Design review of a minibinder against a Massilia heavy-metal-associated domain

The chemical problem at this site was to cover exposed β-strands, where small and nonpolar side chains lay among histidine, glutamate and arginine, without leaving polar groups buried and unpaired. The target was a heavy-metal-associated domain-containing protein from Massilia, possibly a single domain of it, and the binder was an 81-residue helical miniprotein.

Target sequence: MIHQNLQLAGVLDAAGVAKITKALRAIDGVAEAVASDGASRVGIVYDSDSTSAQEIAAVLERAGYPLHDKPKSGGGCCGACGGSGH

Starting binder: MHLLKKEELSPDAVRKNAAMIIFWVRDNAPPGSLTAMRVMRIAERILRIAMRKPGGFSEKDKDEIARNLEEIRDLLEEIES

In silico complex, binder last:
């Protein structure tokens, strides 16, 4: 198994701890997540055969807690520029 | 540091306790500590048991996990001393 400390771009509050713990536990292959209120770090234990660091990062981003080292660069603000016809 | 008693053993409780032990050790043990590495390996062992048995533990599983937690307790005392 892999146990890894992940640095978040922001700081967790109690609601954030609960939210990311639940979201990470839902990933197949994630054993548990350890986070604290007031911290910007989350410890995760997972099986690399079942999941990946990329999947974990995507789930955290979707929950609103992106990693510091893997922020969405320039994301979202250009959504108006062209209309997306198909 | 709270370590589960045999009567408290469930898959969810073991997953939480084992992960907490791993990250506590990473934060508090000297870098390169062989004792810390041993604690983390034992914690992973019980974590795998819990992940494989989401429906609950047999008495044999609980006995195995309890023995491993007692070993962790002894090792943590060594780190703290």
């Amino acid at each position: 198994m892999i146990h890894q400390n992940l640095q978040l771009a922001g700081v967790l509050d109690a609601a954030g701890v609960a939210k990311i713990t639940k979201a990470l536990r839902a990933i197949d292959g994630v054993a548990e997540a350890v986070a604290s209120d007031g911290a910007s770090r989350v410890g995760i234990v997972y099986d690399s055969d079942s999941t990946s660091a990329q999947e974990i990062a995507a789930v955290l981003e979707r929950a609103g807690y992106p990693l510091h080292d893997k922020p969405k660069s320039g994301g979202g603000c250009c959504g108006a520029c062209g209309g997306s016809g198909h | 540091m709270h370590l589960l008693k045999k009567e408290e053993l469930s898959p969810d409780a073991v997953r939480k306790n084992a992960a907490m032990i791993i990250f506590w050790v990473r934060d508090n043990a000297p870098p390169g500590s062989l004792t810390a590495m041993r604690v983390m390996r034992i914690a992973e062992r019980i974590l795998r048991i819990a992940m494989r048995k989401p429906g609950g533990f047999s008495e044999k599983d609980k006995d195995e996990i309890a023995r491993n937690l007692e070993e962790i307790r002894d090792l943590l005392e060594e780190i703290e001393s």

All structures and binding effects were computed, and none was measured. Each variant was built on, and compared with, the best design so far, called the incumbent. Residues belong to the binder unless marked as the target's.

In the starting model, Phe23 on the first helix lay across target His3, Gln4, Asn5, Val34, Gly43, Ile44 and Val45. Asp12 and Asp27 formed salt bridges with target Arg25 and Arg41, respectively, while the second helix covered the target's N-terminus.

Variant 1. The swaps p.Arg26Lys/p.Glu44Gln/p.Leu47Tyr/p.Met51Arg, within the binding region, were predicted to disfavor binding strongly. No reliable complex emerged. Leu47 had rested on target Met1, Ala31 and Val45, and Met51 on target Met1, Gly29 and Ala31. Added bulk and charge may have suited this nonpolar patch poorly, though no swap was isolated.

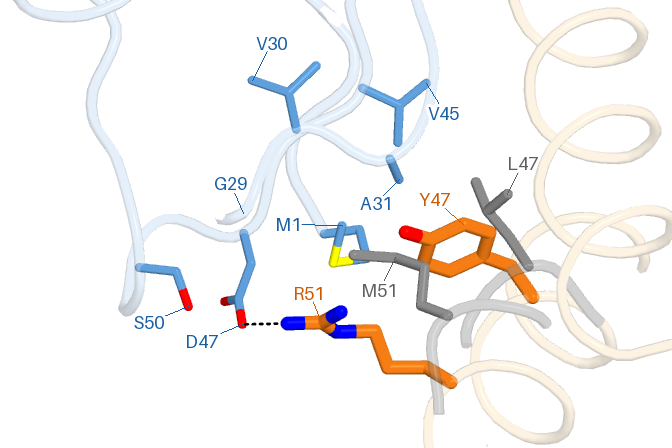
The p.Leu47Tyr/p.Met51Arg swaps near target Met1, Gly29, Ala31 and Val45, with old side chains gray, new ones orange and target residues blue. The close-ups each come from a single predicted structure, whose polar contacts are dashed; only those that persist from model to model count as bonds in the text.

Variant 2. The p.Ala19Arg/p.Arg26Ser/p.Glu44Gln/p.Met51Leu variant was expected to bind far more weakly than the incumbent. Ala19 had sat against target Glu32, and Glu44 had hydrogen-bonded to target His3. Arginine offered a complementary charge at position 19 but may have lacked room; the docking was too uncertain to tell.

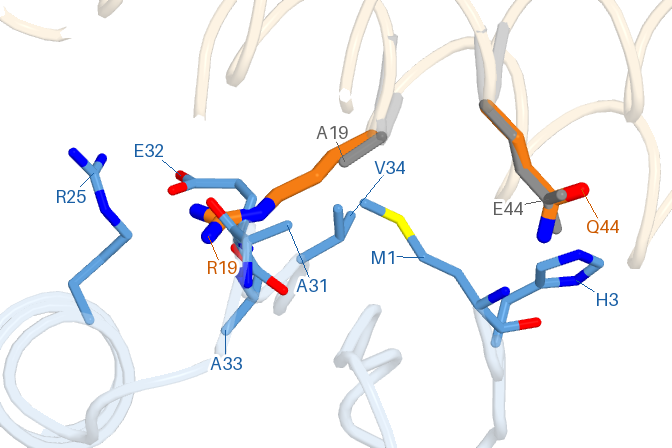
The p.Glu44Gln/p.Ala19Arg swaps near target His3 and Glu32, overlaid on the earlier pose.

Variant 3. With p.Arg26Trp/p.Asp27Asn, the modelled binder appeared to hold the target less tightly. Trp26 leaned on target His3, which arginine had only grazed, but neutral Asn27 gave up the salt bridge to target Arg41. Glu44 also traded its hydrogen bond with target His3 for one to the target Met1 backbone. The aromatic contact apparently did not cover the losses.

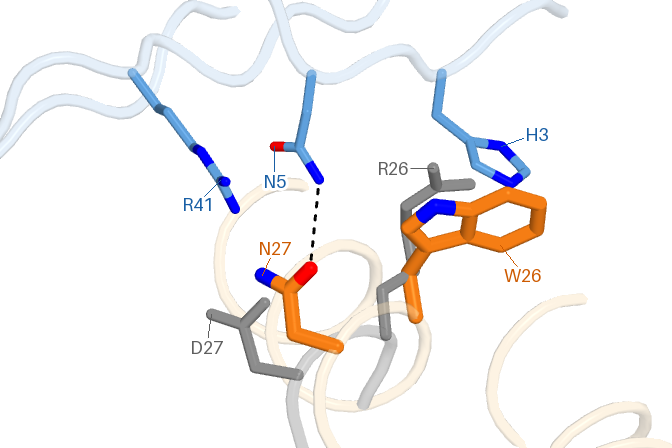
The p.Arg26Trp/p.Asp27Asn swaps with target His3, Asn5 and Arg41.

Variant 4. For p.Lys16Leu/p.Ile22Leu/p.Phe23Met/p.Glu44Ser, the computed binding outlook was strongly negative. The binder found no dependable placement. Flexible methionine may have been a poor substitute for the flat Phe23 ring across the target strands, although the contacts of Ile22 and Glu44 with target His3 were also at stake.

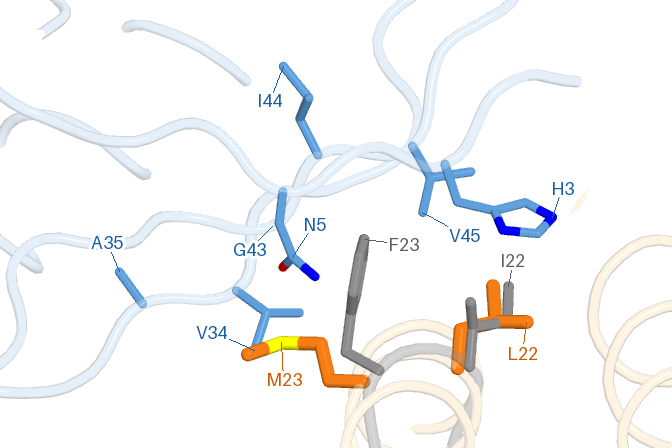
The p.Phe23Met/p.Ile22Leu swaps near target His3, Val34 and Val45, overlaid on the earlier pose.

Variant 5. Adopting p.Glu44Asp/p.Pro54Lys was predicted to tighten the hold on the target. Asp44 kept the hydrogen bond to target His3 and added one to the target Met1 backbone, suggesting that the shorter acid was well placed to reach both. Loop position 54 made no lasting contact in either form, but an indirect effect remained possible. Both swaps entered the incumbent.

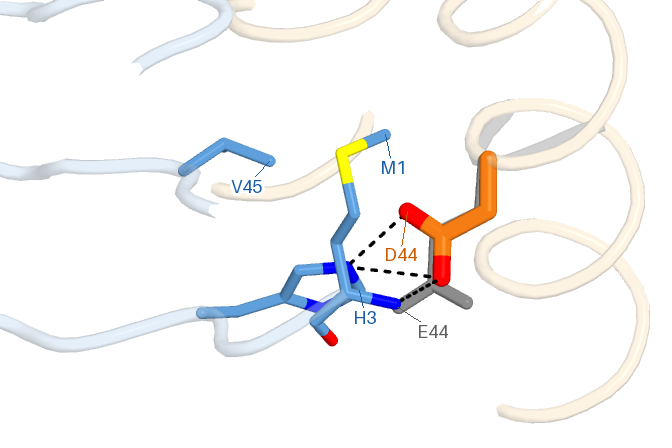
The p.Glu44Asp swap with target Met1, His3 and Val45.

Variant 6. At the interface, p.Arg15Phe/p.Lys16His/p.Met20Leu/p.Arg26Tyr heavily disfavored modelled binding. No credible pose remained. Arg15 had hydrogen-bonded to the backbone of target Val30 and Ala31, which a phenyl ring could not do. That was one plausible cause, alongside the replacement of Lys16 next to target Glu32.

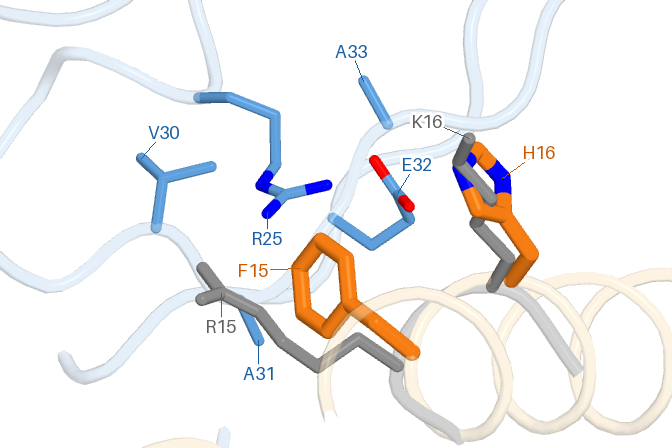
The p.Arg15Phe/p.Lys16His swaps near target Arg25, Val30, Ala31 and Glu32, overlaid on the earlier pose.

Variant 7. The p.Arg26Glu/p.Arg48His variant was projected to bind more weakly than the incumbent. Glu26 gained a hydrogen bond to target His3 while Asp44 lost its own, as though the acids competed. His48 still touched target Met1 but lacked arginine's salt bridge to target Asp47, and Arg15 let go of the target Val30 backbone.

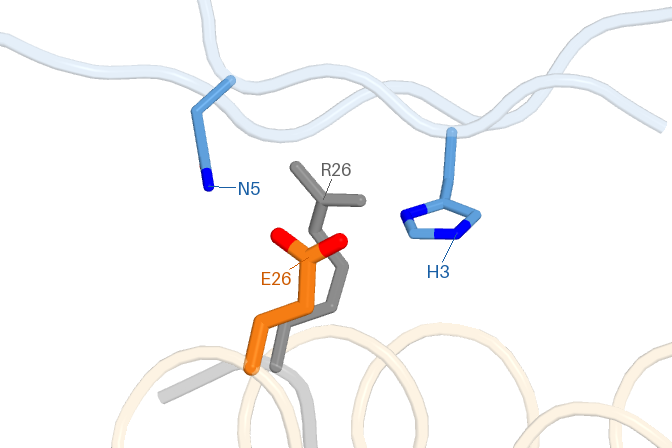
The p.Arg26Glu swap with target His3 and Asn5.

Variant 8. With p.Ala19Tyr/p.Met40Ser, the binder appeared far less tightly bound in the prediction. Its position became uncertain. Serine shortened a side chain that had reached target His3, while tyrosine put a large ring where a methyl group had met target Glu32. Crowding at position 19 would also fit variant 2.

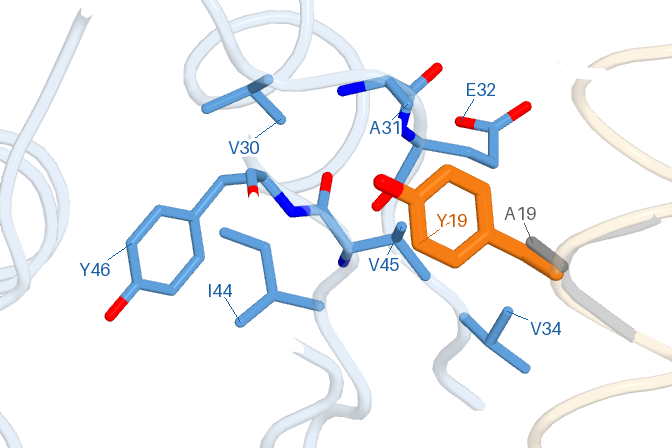
The p.Ala19Tyr swap near target Glu32, Val34 and Val45, overlaid on the earlier pose.

Variant 9. The predicted binding outlook for p.Arg15Leu/p.Ile22Val was negative. Val22 still met target His3. Leu15 touched target Ala31 but could not supply arginine's backbone hydrogen bonds, while Asp44 and Leu47 each lost some packing. Removing the positive charge beside target Arg25 brought no net benefit, and Lys16 now approached that arginine instead.

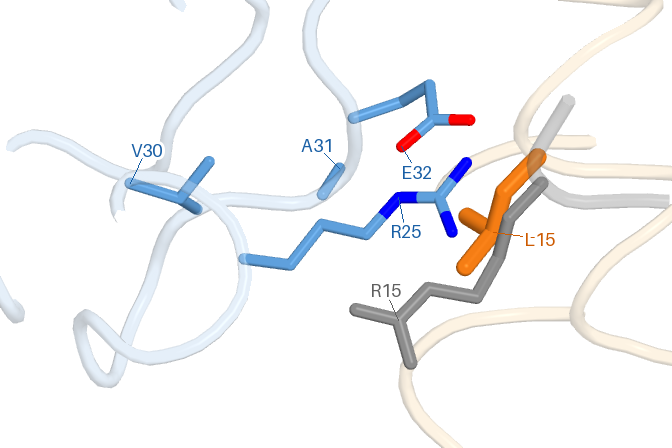
The p.Arg15Leu swap with target Arg25, Val30, Ala31 and Glu32.

Variant 10. Were p.Asp27Gln/p.Arg48Val adopted, the target was expected to be held more weakly. The salt bridges to target Arg41 and Asp47 both disappeared. Short Val48 scarcely reached target Met1, and Leu47 lost contact with that methionine too. Lost charge pairing and lost cover could each have contributed.

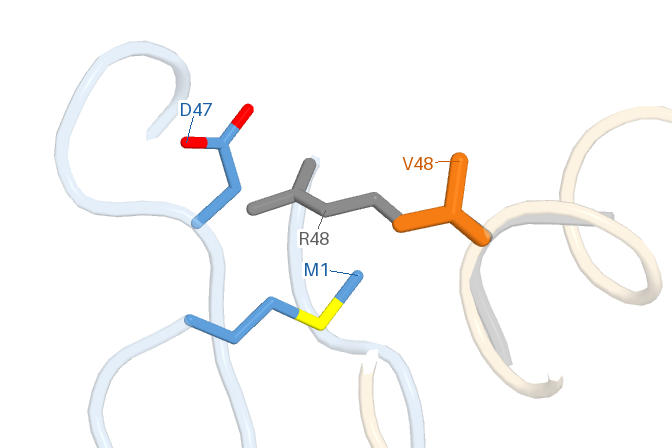
The p.Arg48Val swap with target Met1 and Asp47.

Variant 11. Within the binding region, p.Ile22Thr/p.Arg26Met was computed to disfavor binding. Both new side chains still lay against target His3, so their own contacts did not explain the result. Leu47, however, came away from target Ala31 and Val45, perhaps reflecting a shift in how the helices sat.

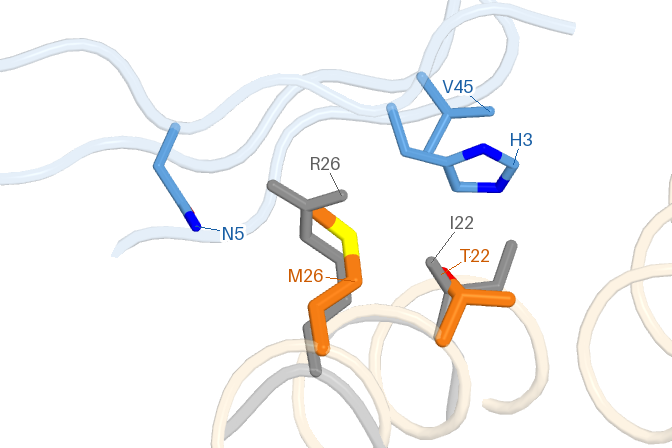
The p.Ile22Thr/p.Arg26Met swaps with target His3, Asn5 and Val45.

Variant 12. The p.Asp12Glu/p.Arg15Trp/p.Lys16Ser/p.Asp27Gln variant was predicted to fall far short of the incumbent in binding. No trustworthy arrangement was found. Position 12 stayed acidic, but the swaps removed the Arg15 guanidinium, the Lys16 contact with target Glu32 and the charge facing target Arg41, plausibly weakening both ends of the first helix's footprint.

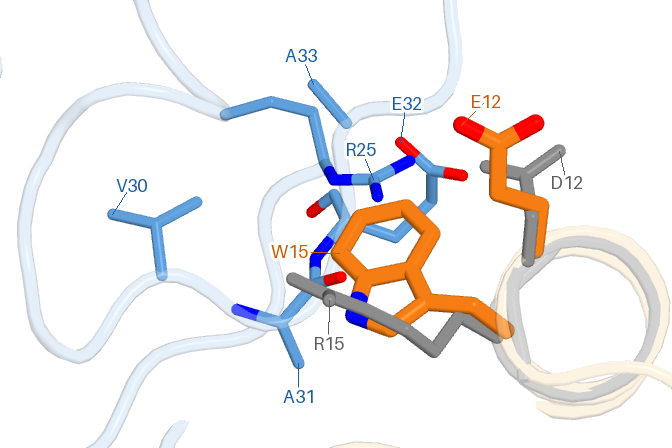
The p.Arg15Trp/p.Asp12Glu swaps near target Arg25, Ala31 and Glu32, overlaid on the earlier pose.

Variant 13. With p.Ala18Gly/p.Arg26Lys/p.Met40Ala/p.Lys60Glu, the modelled binder appeared to grip the target more tightly. Lys26 kept the contact with target His3, from which Ala40 largely withdrew. Positions 18 and 60 stayed off the interface, and Arg15 replaced Leu47 in packing against target Ala31. These contacts did not clearly explain the gain, but suggested that Met40 was dispensable. All four swaps were carried forward.

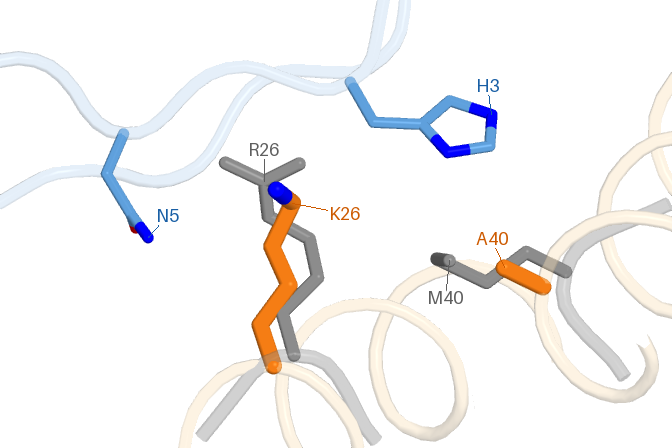
The p.Arg26Lys/p.Met40Ala swaps with target His3 and Asn5.

Variant 14. For p.Ala19Pro/p.Asp27Glu, the modelled binding outlook was sharply negative. The complex could not be placed with confidence. Proline, which lacks a backbone NH, may have distorted the helix facing target Glu32. Glu27 kept the charge that had paired with target Arg41, but its longer reach could not be judged separately.

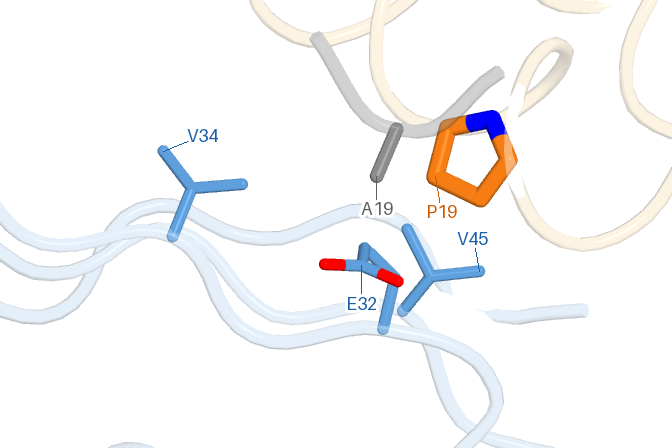
The p.Ala19Pro swap with target Glu32, Val34 and Val45.

Variant 15. Adoption of p.Asp12Glu/p.Val39Ala was expected to secure the target more tightly. Like aspartate, Glu12 paired with target Arg25 while lying near the like-charged target Glu32. Position 39 made no steady contact, and Arg15 stopped pressing on target Arg25. The longer acid may have eased salt-bridge geometry, though the contacts left the cause open. The pair joined the incumbent.

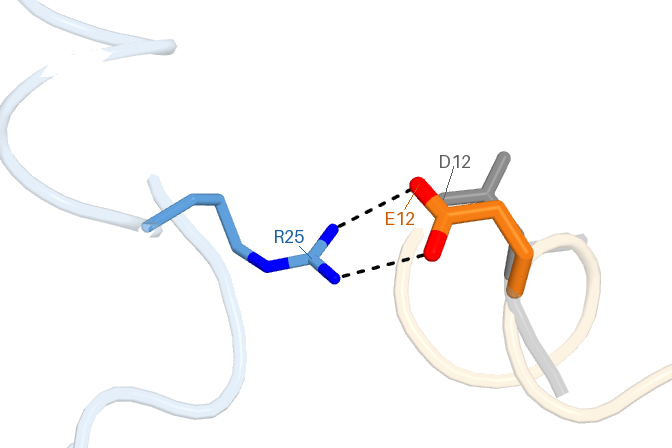
The p.Asp12Glu swap with target Arg25.

Variant 16. In the binding region, p.Ile22Thr/p.Arg48Tyr was predicted to disfavor binding greatly. Thr22 remained against target His3, and Tyr48 added hydrogen bonds to target Asp47 and the target Met1 backbone. Yet Asp27 lost target Arg41, Lys26 lost target His3 and Arg15 lost target Ala31. The local gains seemed to come at the expense of the first helix's seating.

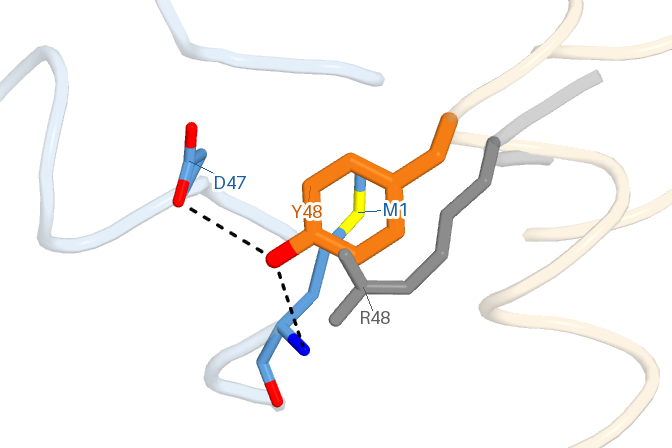
The p.Arg48Tyr swap with target Met1 and Asp47.

Variant 17. The p.His2Arg/p.Glu7His/p.Asn17Gln/p.Lys53Ser variant was projected to bind more strongly than the incumbent. None of these positions, three in loops and one in the first helix, touched the target consistently before or after. Contacts therefore offered no explanation, though an effect on the binder's fold or charge was conceivable. All four swaps were kept.

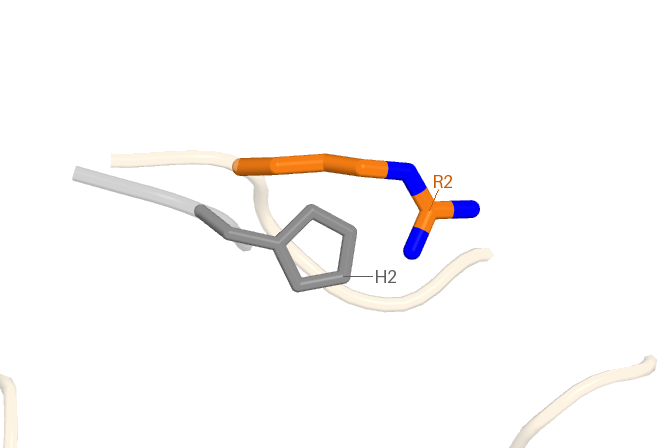
The p.His2Arg swap, with no target residue near enough to be drawn.

Variant 18. With p.Glu12Gln/p.Arg15Val/p.Lys26Arg/p.Leu47Ser, computed binding appeared much looser. No convincing pose survived. Gln12 lacked the charge that had paired with target Arg25, Val15 replaced the long side chain lying along that arginine, and Ser47 offered little nonpolar surface to target Met1 and Val45. Any of these could have mattered.

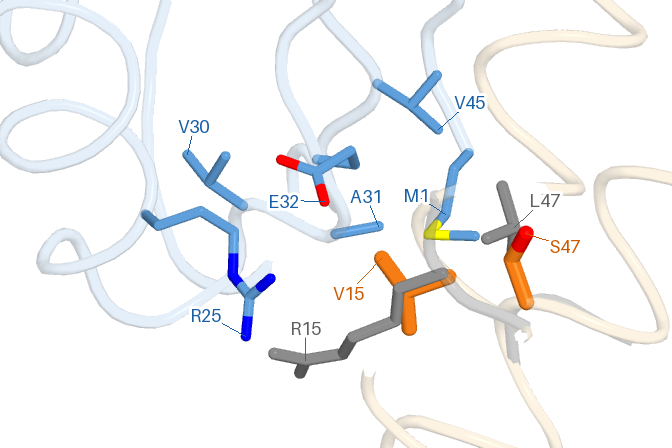
The p.Arg15Val/p.Leu47Ser swaps near target Met1, Arg25 and Val45, overlaid on the earlier pose.

Variant 19. The predicted binding outlook for p.Met20Glu/p.Leu47Tyr was very negative. The docking was again unresolved. Glu20 put a charge where methionine had brushed nonpolar target Val34, and Tyr47 enlarged the side chain seated on target Met1 and Val45. A poor fit for tyrosine would agree with variant 1, though neither variant isolated it.

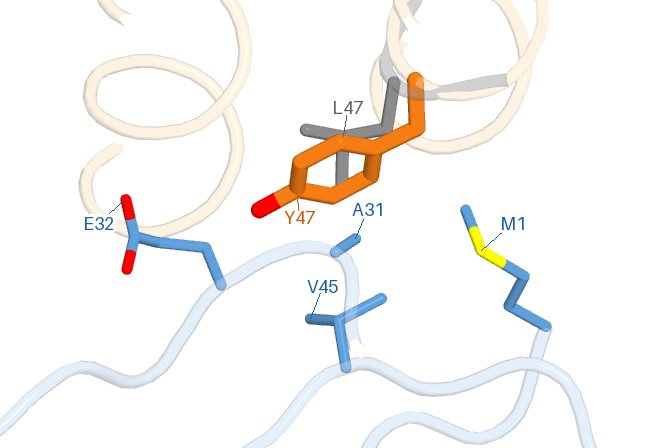
The p.Leu47Tyr swap near target Met1, Ala31 and Val45, overlaid on the earlier pose.

The best design was variant 17, which also carried the swaps of variants 5, 13 and 15. It had a confidently modelled interface and was predicted to bind far better than the starting design.

Final binder: MRLLKKHELSPEAVRKQGAMIIFWVKDNAPPGSLTAMRAARIADRILRIAMRSKGGFSEEDKDEIARNLEEIRDLLEEIES

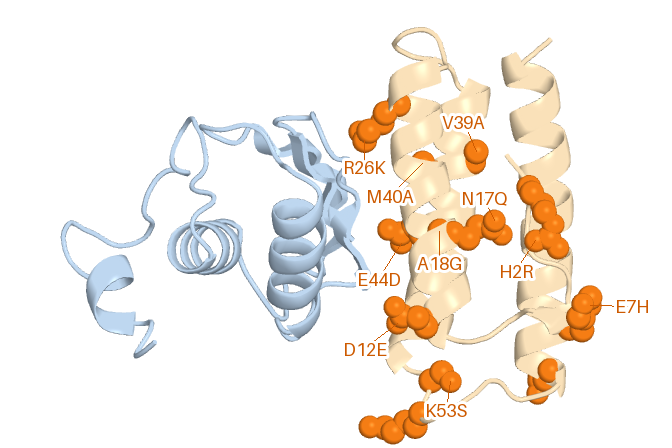
The final complex, with the target pale blue, the binder pale orange and side chains that differ from the start as orange spheres.

Because swaps always came in groups, the preferences at single positions remained inferences. The predictions favored a nonpolar center, with Phe23 across the target strands, Ile22 against target His3, a small Ala19 beside target Glu32, and Leu47 and Met51 around target Met1. At the edges they favored acids, with Glu12 facing target Arg25, Asp27 facing target Arg41, and Asp44 bonding to target His3 and the target Met1 backbone. Long basic side chains completed the interface: Lys26 on target His3, Arg48 on target Met1, and Arg15 on target Arg25 despite their like charge. Arg15's early backbone hydrogen bonds were absent from the final model.

The predictions argued against bulk or proline at position 19, neutral amides at 27, tyrosine or serine at 47, and hydrophobic replacements for Arg15. Every variant that altered Ile22 or Arg48 also fared worse. On this evidence, the models favored conservative changes that preserved the central packing and the flanking salt bridges over new contacts gained at their expense.